# Fitting a minibinder to a Turicibacter acetyltransferase

A phenylalanine on one of the target's helices sits at the heart of this binding site, with a second phenylalanine a turn away and leucines and glutamates around them. The target is a GNAT family acetyltransferase from Turicibacter, and the binder is a 64-residue protein with three helices. Every structure and binding effect described here, however believable, is a prediction and has not been measured.

Target sequence: MKLKIRKMSELDAFKILFWQYSPPYDWYNLEGCEECLEELLYDEYYSVLNQKEQLIGFFCFGQSAQVSAGKMEGFYRDHEYLDIGLGMNPLLCGKGHGASFVQVGMAYAKNHFKAKKLRLTVADFNQRALKTYQKVGFKEIGEFNSQNIKFKVMSYED

Starting binder: MSPTFEELFEAMQEFLAQYRAETRSGRGRRSRRLRRALRRLFRLLQNFPGPISPEIIQQMLERL

A model of the two together, with the target as the first chain:
């Protein structure tokens, strides 16, 4: 699969802002959040497109990929790790594309940001993502709770 | 009175015009005009009389 990655555009950001996921993943819906639009436009967010210019998903890197409760518990103090966040188009979720999508983000982090060590944070209820991250080589390094949701922190070292 | 699709479209056009102007100048999201346009857009989105569906977003984007 050949994908194009570019800095988040305003048009892609508006599409993402109104994505609707099926339960229980609707927890990730942004629902027209103004602060979310600002993050998509001004932080380290990247659109991921296929050869037909269709929006497949996005990546984000750094602080935008961190969760405040995890920061307070010290999970992000080691700055040799680059935090990565990602989201797939809801129409493409659950169709076997997750591992290749994650691997594209990992390669982009290595090539564009020269990252050798990666970290991510994922809600425990998101078993689909947890299995995908384990399959591509992430290992769980800890967990924390926020707003009655358990989060797993995972890392990858080349 | 509930916002119409045309009012949303016009607010989105104004926000994007201000966003693109500020991006060219390198000032980012700090101008008073850009923030005013953003606040107006989100006020209209919040009061729009129906779900903001992907189809509605696509209709607005196709006119931009």
């Amino acid at each position: 699969m050949k994908l194009k990655i570019r800095k988040m555009s305003e048009l892609d950001a508006f599409k993402i802002l109104f994505w609707q996921y099926s339960p229980p993943y609707d927890w990730y819906n942004l629902e027209g959040c103004e602060e979310c639009l600002e993050e998509l436009l001004y932080d380290e967010y990247y659109s991921v497109l296929n050869q037909k210019e269709q929006l497949i998903g996005f990546f984000c890197f750094g602080q935008s990929a961190q969760v405040s409760a995890g920061k307070m518990e010290g999970f992000y103090r080691d700055h040799e790790y680059l935090d990565i966040g990602l989201g797939m188009n809801p129409l493409l979720c659950g169709k076997g594309h997750g591992a290749s999508f994650v691997q594209v983000g990992m390669a982009y982090a290595k090539n564009h940001f020269k990252a050798k060590k990666l970290r991510l944070t994922v809600a425990d209820f998101n078993q689909r993502a947890l299995k995908t991250y384990q399959k591509v080589g992430f290992k769980e390094i800890g967990e924390f709770n926020s707003q009655n949701i358990k989060f797993k922190v995972m890392s990858y070292e080349d | 009175m509930s916002p119409t699709f045309e009012e949303l479209f016009e607010a989105m056009q104004e926000f994007l015009a201000q966003y693109r102007a500020e991006t060219r100048s390198g000032r980012g999201r700090r101008s008073r005009r850009l923030r005013r346009a953003l606040r107006r857009l989100f006020r209209l989105l919040q009061n729009f009389p129906g779900p903001i569906s992907p189809e509605i977003i696509q209709q607005m984007l196709e006119r931009l």

Each round makes substitutions in the binder and compares the variant with the reference, meaning the best design so far.

## Round 1: Leu45Tyr

Binder Leu45, in helix 2, rests on target Phe18. Is Leu45Tyr a good idea or a bad one for binding?

Result: A bad idea here; predicted binding drops. The variant has no reliable placement on the target, so its contacts cannot explain why. The starting design remains the reference.

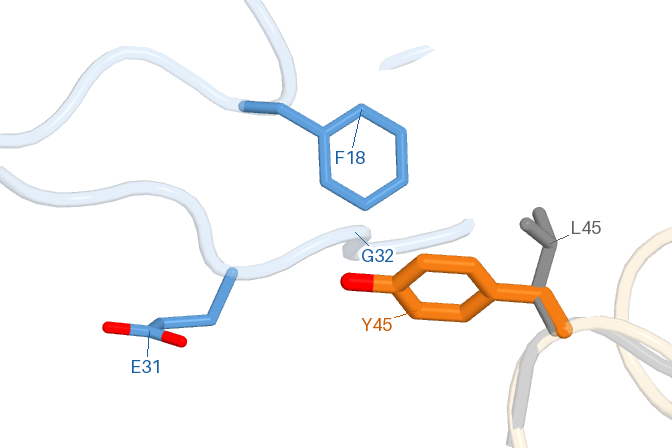
Leu45Tyr near target Phe18, Glu31 and Gly32, with the variant laid onto the earlier pose (old side chain gray, new one orange, target residues blue). In every panel, a dashed line is a polar contact in that particular model; the text counts only contacts that most of the models share.

## Round 2: Thr23Arg, Arg30Leu and Leu41Val

Binder Thr23 (helix 1) and Arg30 (the following loop) make no lasting target contact, while binder Leu41 (helix 2) touches target Phe14. In the model, do Thr23Arg, Arg30Leu and Leu41Val tighten or loosen the complex?

Result: They tighten the modelled complex greatly, and all three carry forward. The binder shifts position. Arg23 forms a salt bridge with target Glu10, and Val41 meets both Phe14 and Phe18. Leu30 lies against target Leu37 and Glu38, with a backbone hydrogen bond to the latter. Charge pairing and added nonpolar contact probably help, but the credit cannot be divided.

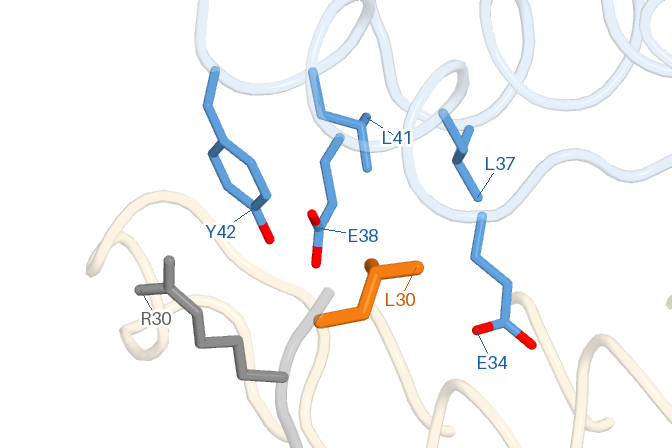
Arg30Leu beside target Leu37, Glu38 and Leu41, with the old binder laid onto the new pose.

## Round 3: Leu45Tyr

In the updated reference, binder Leu45 still leans on target Phe18. Does Leu45Tyr damage this interface?

Result: No, it likely benefits predicted binding, and it joins the reference. Tyr45 keeps the Phe18 contact, perhaps offering that ring a broader surface. The same substitution hurts in round 1, so its value appears to depend on the surrounding residues and the pose.

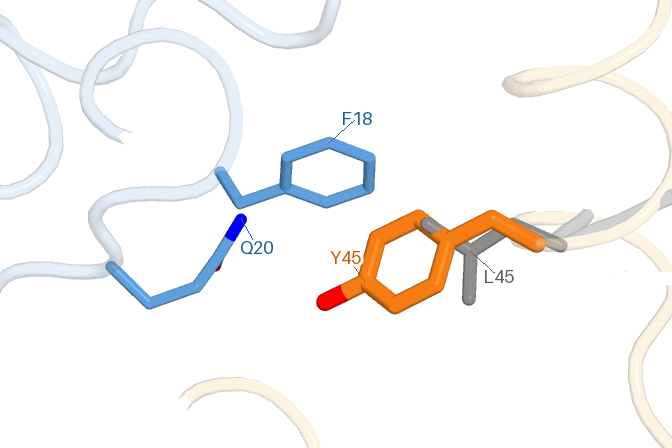
Leu45Tyr with target Phe18 and Gln20.

## Round 4: Leu30Tyr, Pro54Ala and Leu64Lys

Binder Leu30 covers target Leu37 and Glu38, Pro54 in helix 3 touches target Leu91, and the terminal Leu64 meets target Leu11 and Phe14. Is the variant with Leu30Tyr, Pro54Ala and Leu64Lys worse at binding than the reference?

Result: Yes, it is predicted to be far worse, and no dependable pose emerges. Lysine may suit the nonpolar patch poorly, but any of the three could be responsible.

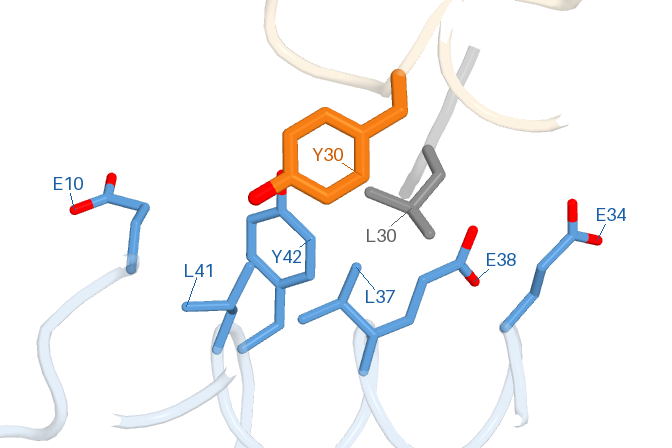
Leu30Tyr among target Leu37, Glu38, Leu41 and Tyr42.

## Round 5: Leu38Val, Arg39Met and Glu62Leu

In helix 2, binder Leu38 contacts target Phe14, Leu17, Glu34 and Leu37, and Arg39 pairs with Glu34. Binder Glu62, in helix 3, pairs with target Lys15. Are Leu38Val, Arg39Met and Glu62Leu harmful or helpful?

Result: Very harmful, the prediction suggests, leaving the binder's position uncertain. Shortening a central side chain while removing the charges behind those salt bridges plausibly costs too much. The reference stands.

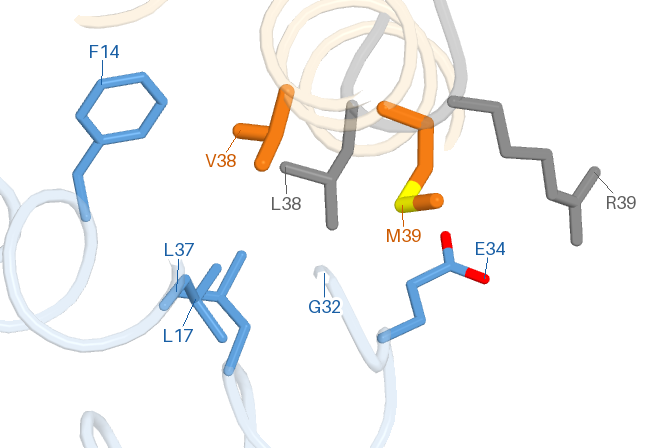
Leu38Val and Arg39Met near target Phe14, Leu17, Glu34 and Leu37.

## Round 6: Tyr19Phe

Binder Tyr19, in helix 1, lies against target Glu10 and Leu41. Is Tyr19Phe a good move or a bad one?

Result: Neither, really. Predicted binding holds steady, and the reference keeps tyrosine. Phe19 retains those contacts and adds target Leu37. Binder Arg23 packs more widely, while Arg20 loses its salt bridge to Glu10. The hydroxyl seems dispensable.

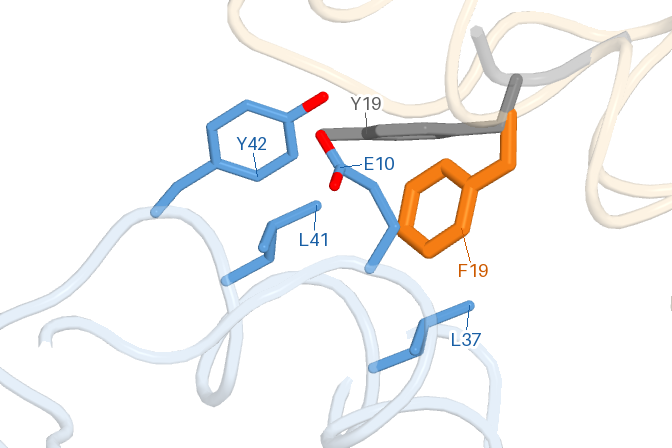
Tyr19Phe with target Glu10, Leu37 and Leu41.

## Round 7: Arg20Val, Gly28Ser and Arg39Ala

Binder Arg20, in helix 1, forms a salt bridge with target Glu10, as Arg39 does with Glu34. The binder's loop residue Gly28 only grazes target Tyr42. Do Arg20Val, Gly28Ser and Arg39Ala tighten or loosen the computed complex?

Result: They loosen the computed complex severely and are dropped. Val20 hardly reaches Glu10, Ala39 loses hold of the target, and Ser28 still just brushes Tyr42. Removing positive charge opposite these glutamates is a likely cause, though neither arginine is tested alone.

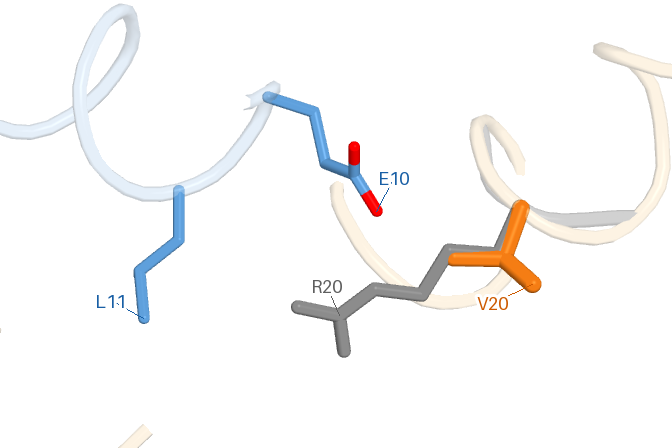
Arg20Val beside target Glu10 and Leu11.

## Round 8: Leu30Met, Phe42Asn and Leu61Lys

Binder Leu30 sits on target Leu37 and Glu38. Phe42, in helix 2, spans target Leu17, Phe18, Glu31 and Gly32, while Leu61, in helix 3, meets target Phe14, Lys15 and Phe18. Do Leu30Met, Phe42Asn and Leu61Lys damage the interface?

Result: Yes, predicted binding suffers badly, and the model finds no convincing arrangement. Polar groups on the aromatic patch, including a positive charge near target Lys15, probably contribute. Methionine's own effect is unknown.

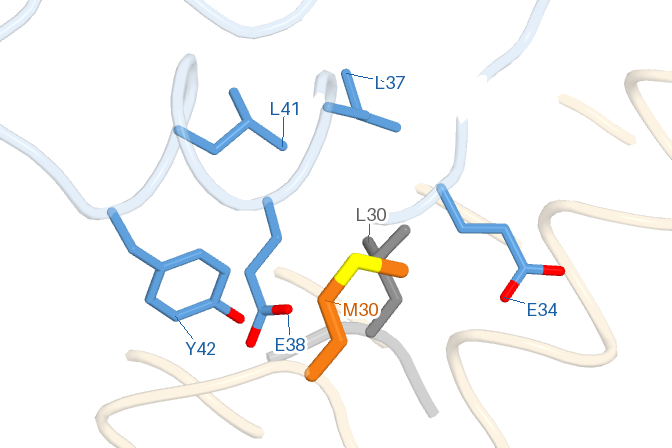
Leu30Met near target Leu37, Glu38 and Leu41.

## Round 9: Arg39His and Phe42His

Binder Arg39 pairs with target Glu34, and Phe42 covers target Leu17, Phe18, Glu31 and Gly32. Does the Arg39His and Phe42His variant bind worse than the reference?

Result: Yes, worse in the prediction, so neither is kept. His39 hydrogen-bonds to Glu34 in place of the salt bridge. His42 touches Gly32 and bonds to the Glu31 backbone but leaves Leu17 and Phe18. The new hydrogen bonds apparently fail to repay the lost charge pairing and nonpolar cover.

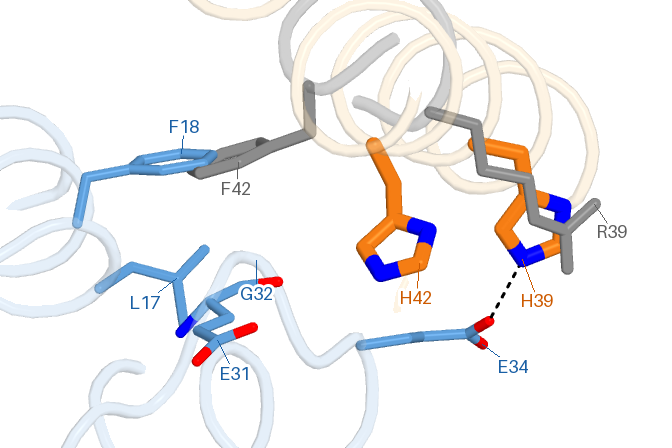
Arg39His and Phe42His with target Leu17, Phe18, Glu31, Gly32 and Glu34.

## Round 10: Leu30Ile

Binder Leu30 nestles against target Leu37 and Glu38, its backbone bonded to Glu38. Is Leu30Ile harmful or helpful?

Result: Harmful, according to the model, and leucine stays. Ile30 preserves the hydrogen bond but trades target Leu37 for Glu34. Branching nearer the backbone may steer it away from its nonpolar partner, and a new salt bridge from binder Arg29 to Glu38 does not compensate.

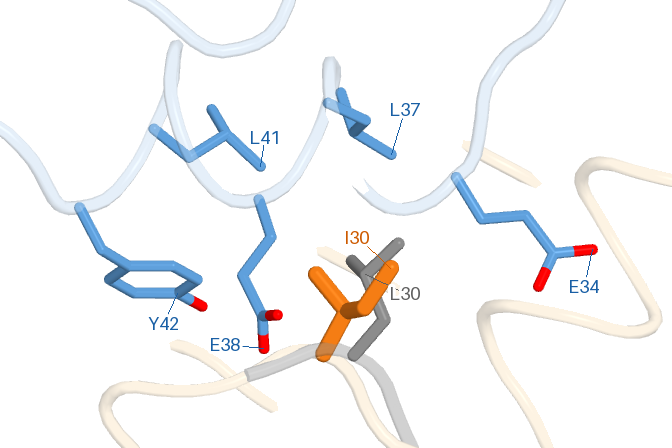
Leu30Ile beside target Glu34, Leu37 and Glu38.

## Round 11: Gln46Lys

Binder Gln46, in helix 2, skims target Glu31. Is Gln46Lys a good idea or a bad one?

Result: Neither; expected affinity is about the same, and the reference is unchanged. Lys46 makes no persistent target contact. A nearby opposite charge seems to offer little unless the side chains actually pair.

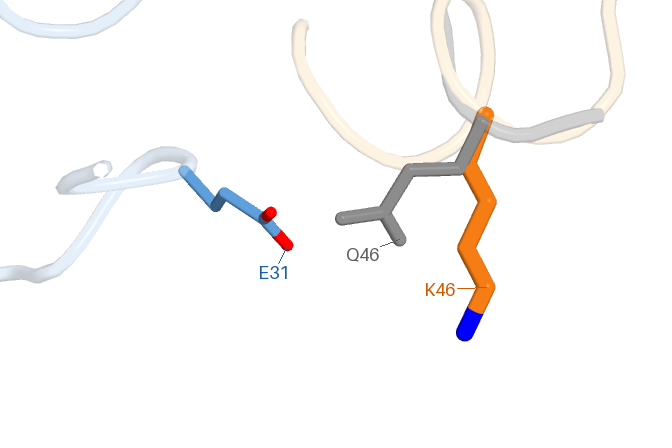
Gln46Lys near target Glu31.

## Round 12: Met12His and Arg35Met

Binder Met12, in helix 1, lies across target Phe14 and Phe18. Arg35, in helix 2, forms salt bridges with target Glu34 and Glu38. In the model, do Met12His and Arg35Met tighten or loosen the complex?

Result: The modelled complex loosens sharply, and both are set aside. His12 scarcely touches Phe18, while Met35 contacts target Glu34 and Leu37 without any charge pairing. Helix 1 contacts also rearrange. Each position probably loses the chemistry its partners prefer.

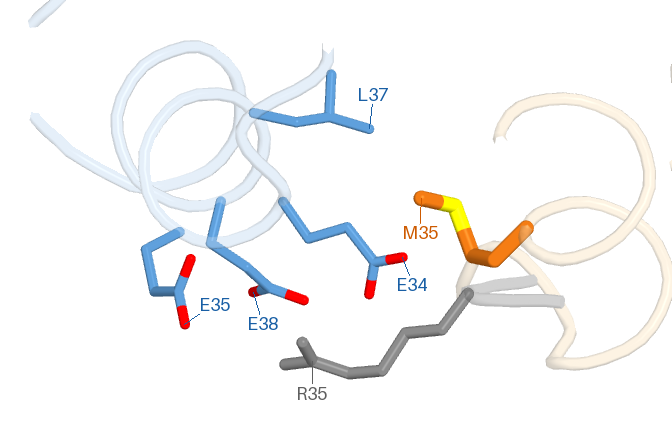
Arg35Met with target Glu34, Leu37 and Glu38.

## Round 13: Leu30Phe

Binder Leu30 has target Leu37 and Glu38 as its partners. Does Leu30Phe damage the interface?

Result: Yes, predicted binding suffers greatly, so leucine remains. Phe30 keeps those contacts and adds target Leu41 and Tyr42. Elsewhere, binder Leu16 and Leu38 lose target Phe14, and Arg23 loses its salt bridge to Glu10. The ring may gain local contact at the expense of the overall fit.

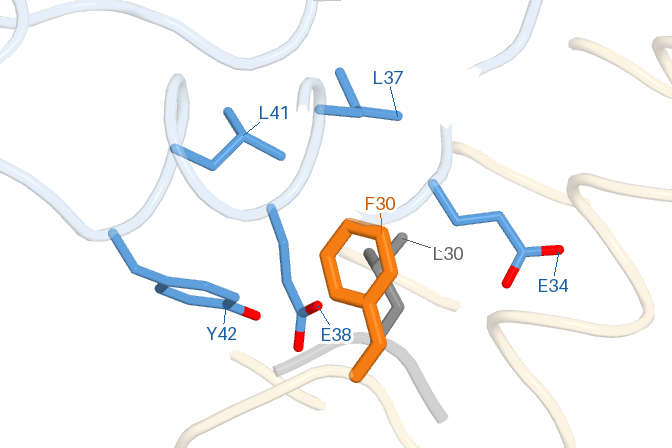
Leu30Phe among target Leu37, Glu38, Leu41 and Tyr42.

## Round 14: Leu61Ala

Binder Leu61 presses on target Phe14, Lys15 and Phe18. Is the Leu61Ala variant a worse binder than the reference?

Result: Yes, far worse by prediction, and it is discarded. Ala61 reaches only Lys15, and binder Leu38 also loses Phe14. This lone substitution suggests that position 61 needs enough nonpolar bulk to cover both target rings.

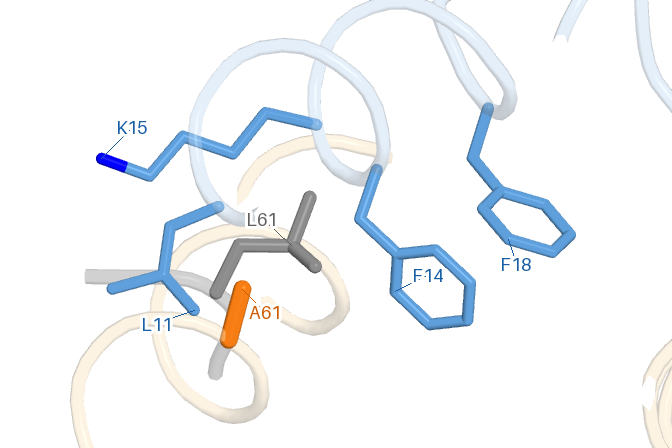
Leu61Ala facing target Phe14, Lys15 and Phe18.

## Round 15: Arg35Leu, Leu38Val and Ile57Ala

Binder Arg35 pairs with target Glu34 and Glu38, and binder Leu38 fits against target Phe14, Leu17, Glu34 and Leu37. Ile57, in helix 3, touches target Phe18. Are Arg35Leu, Leu38Val and Ile57Ala harmful or helpful?

Result: Strongly harmful in the model, with no trustworthy pose to inspect. Lost charge and smaller nonpolar side chains may both matter. Leu38Val also appears in round 5, but never alone, so its share is unclear.

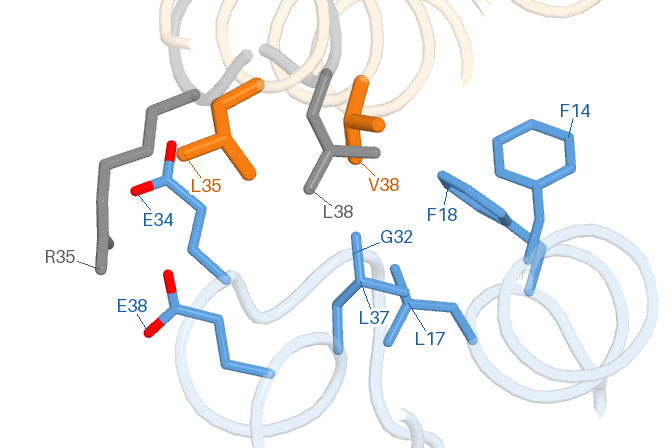
Arg35Leu and Leu38Val near target Phe14, Leu17, Glu34, Leu37 and Glu38.

## Round 16: Leu30Glu

Binder Leu30 tucks against target Leu37 and Glu38. Is Leu30Glu a good idea or a bad one?

Result: A bad idea; predicted binding falls steeply, and the binder cannot be placed with confidence. Glutamate would put a negative charge by target Glu34 and Glu38 while removing a nonpolar partner for Leu37, which may explain the loss.

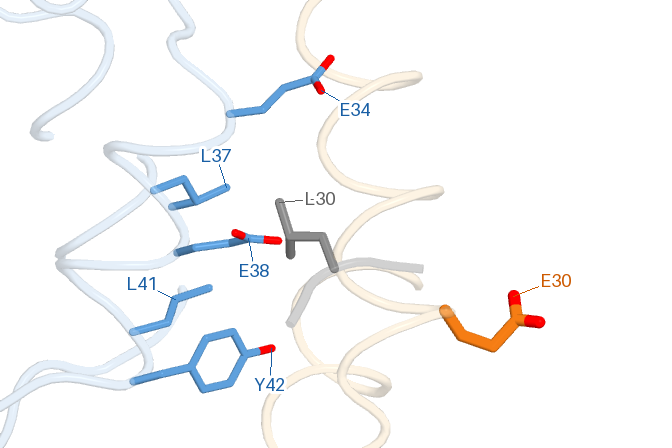
Leu30Glu near target Glu34, Leu37 and Glu38, with the variant laid onto the earlier pose.

## Round 17: Tyr19Leu and Ala37Leu

Binder Tyr19 contacts target Glu10 and Leu41, while binder Ala37, in helix 2, has no regular target partner. Do Tyr19Leu and Ala37Leu tighten or loosen the modelled complex?

Result: They tighten the modelled complex, and both enter the reference. Leu19 keeps the same partners, and binder Leu37 stays off the target. Binder Arg23 gains packing and a hydrogen bond to the backbone of target Leu41, while Arg20 loses its salt bridge. A smaller residue 19 may make room for Arg23, or the new leucine at 37 may steady the binder's fold; the effects are not separated.

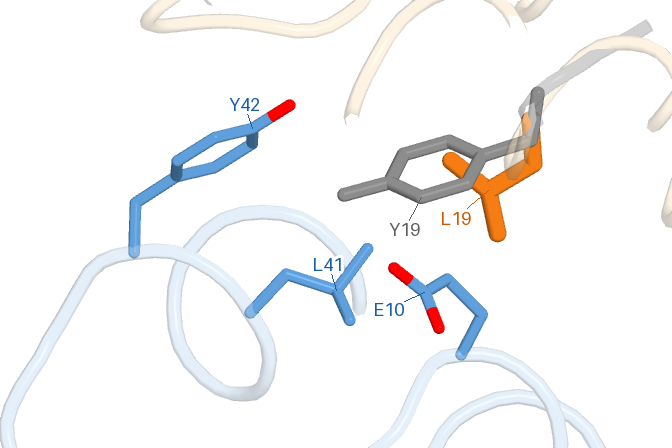
Tyr19Leu with target Glu10, Leu41 and Tyr42.

## Round 18: Leu30Trp and Ile57Leu

Binder Leu30 rests on target Leu37 and Glu38, and Ile57 on target Phe18. Do Leu30Trp and Ile57Leu damage the interface?

Result: Yes, predicted binding likely suffers, and neither is adopted. Trp30 adds packing and a hydrogen bond with target Tyr42 but gives up the backbone bond to Glu38. Leu57 still meets Phe18. As in round 13, binder Leu38 loses target Phe14, hinting that a ring at 30 disturbs the fit, though Ile57Leu may contribute.

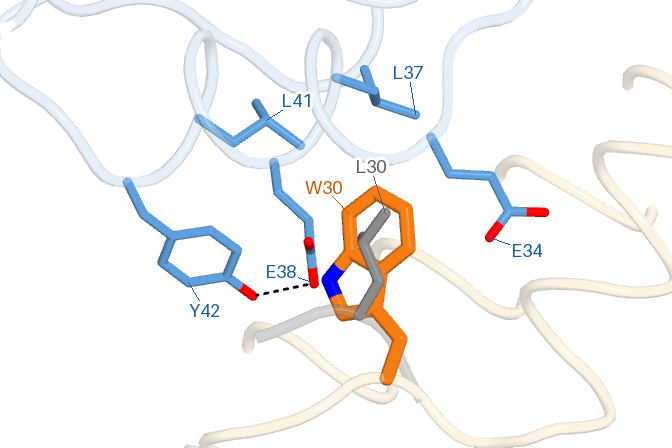
Leu30Trp beside target Leu37, Glu38 and Tyr42.

## The best design overall

The round 17 design carries Tyr19Leu, Thr23Arg, Arg30Leu, Ala37Leu, Leu41Val and Leu45Tyr. It is predicted to bind far better than the start, with a confidently modelled interface.

Final binder: MSPTFEELFEAMQEFLAQLRAERRSGRGRLSRRLRRLLRRVFRLYQNFPGPISPEIIQQMLERL

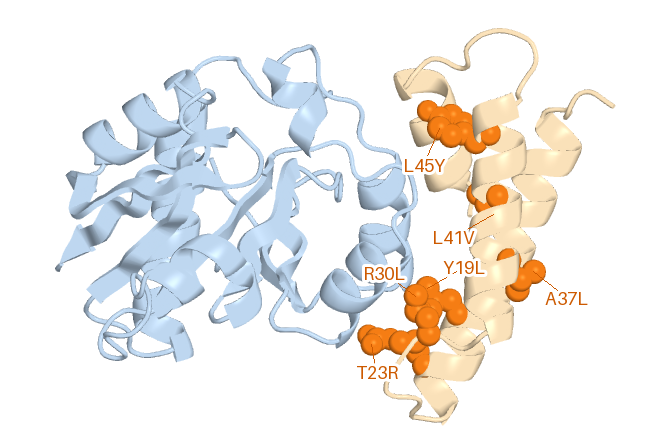
The whole final complex, with the target pale blue, the binder pale orange and side chains that differ from the start as orange spheres.

## What does this target want from a binder?

The predictions favor nonpolar cover over target Phe14 and Phe18, supplied by binder Met12, Phe15, Leu38, Val41, Phe42, Tyr45, Ile57, Leu61 and Leu64. The clearest evidence for bulk is at position 61, while tyrosine at 45 helps only after the round 2 changes.

Around that patch, they favor complementary charges: binder Arg23 against target Glu10, Arg35 and Arg39 by Glu34 and Glu38, and Glu62 against Lys15. This support comes from combined substitutions.

At binder position 30, leucine does best among the residues tried, touching target Leu37 while its backbone bonds to Glu38. Position 19 accepts a nonpolar side chain without a hydroxyl.

The predictions discourage shrinking the central nonpolar residues or making them polar, stripping the arginines from the acidic rim, and putting isoleucine, a ring or a negative charge at position 30. They also give no reward for extra local contacts that come with a poorer fit around target Phe14.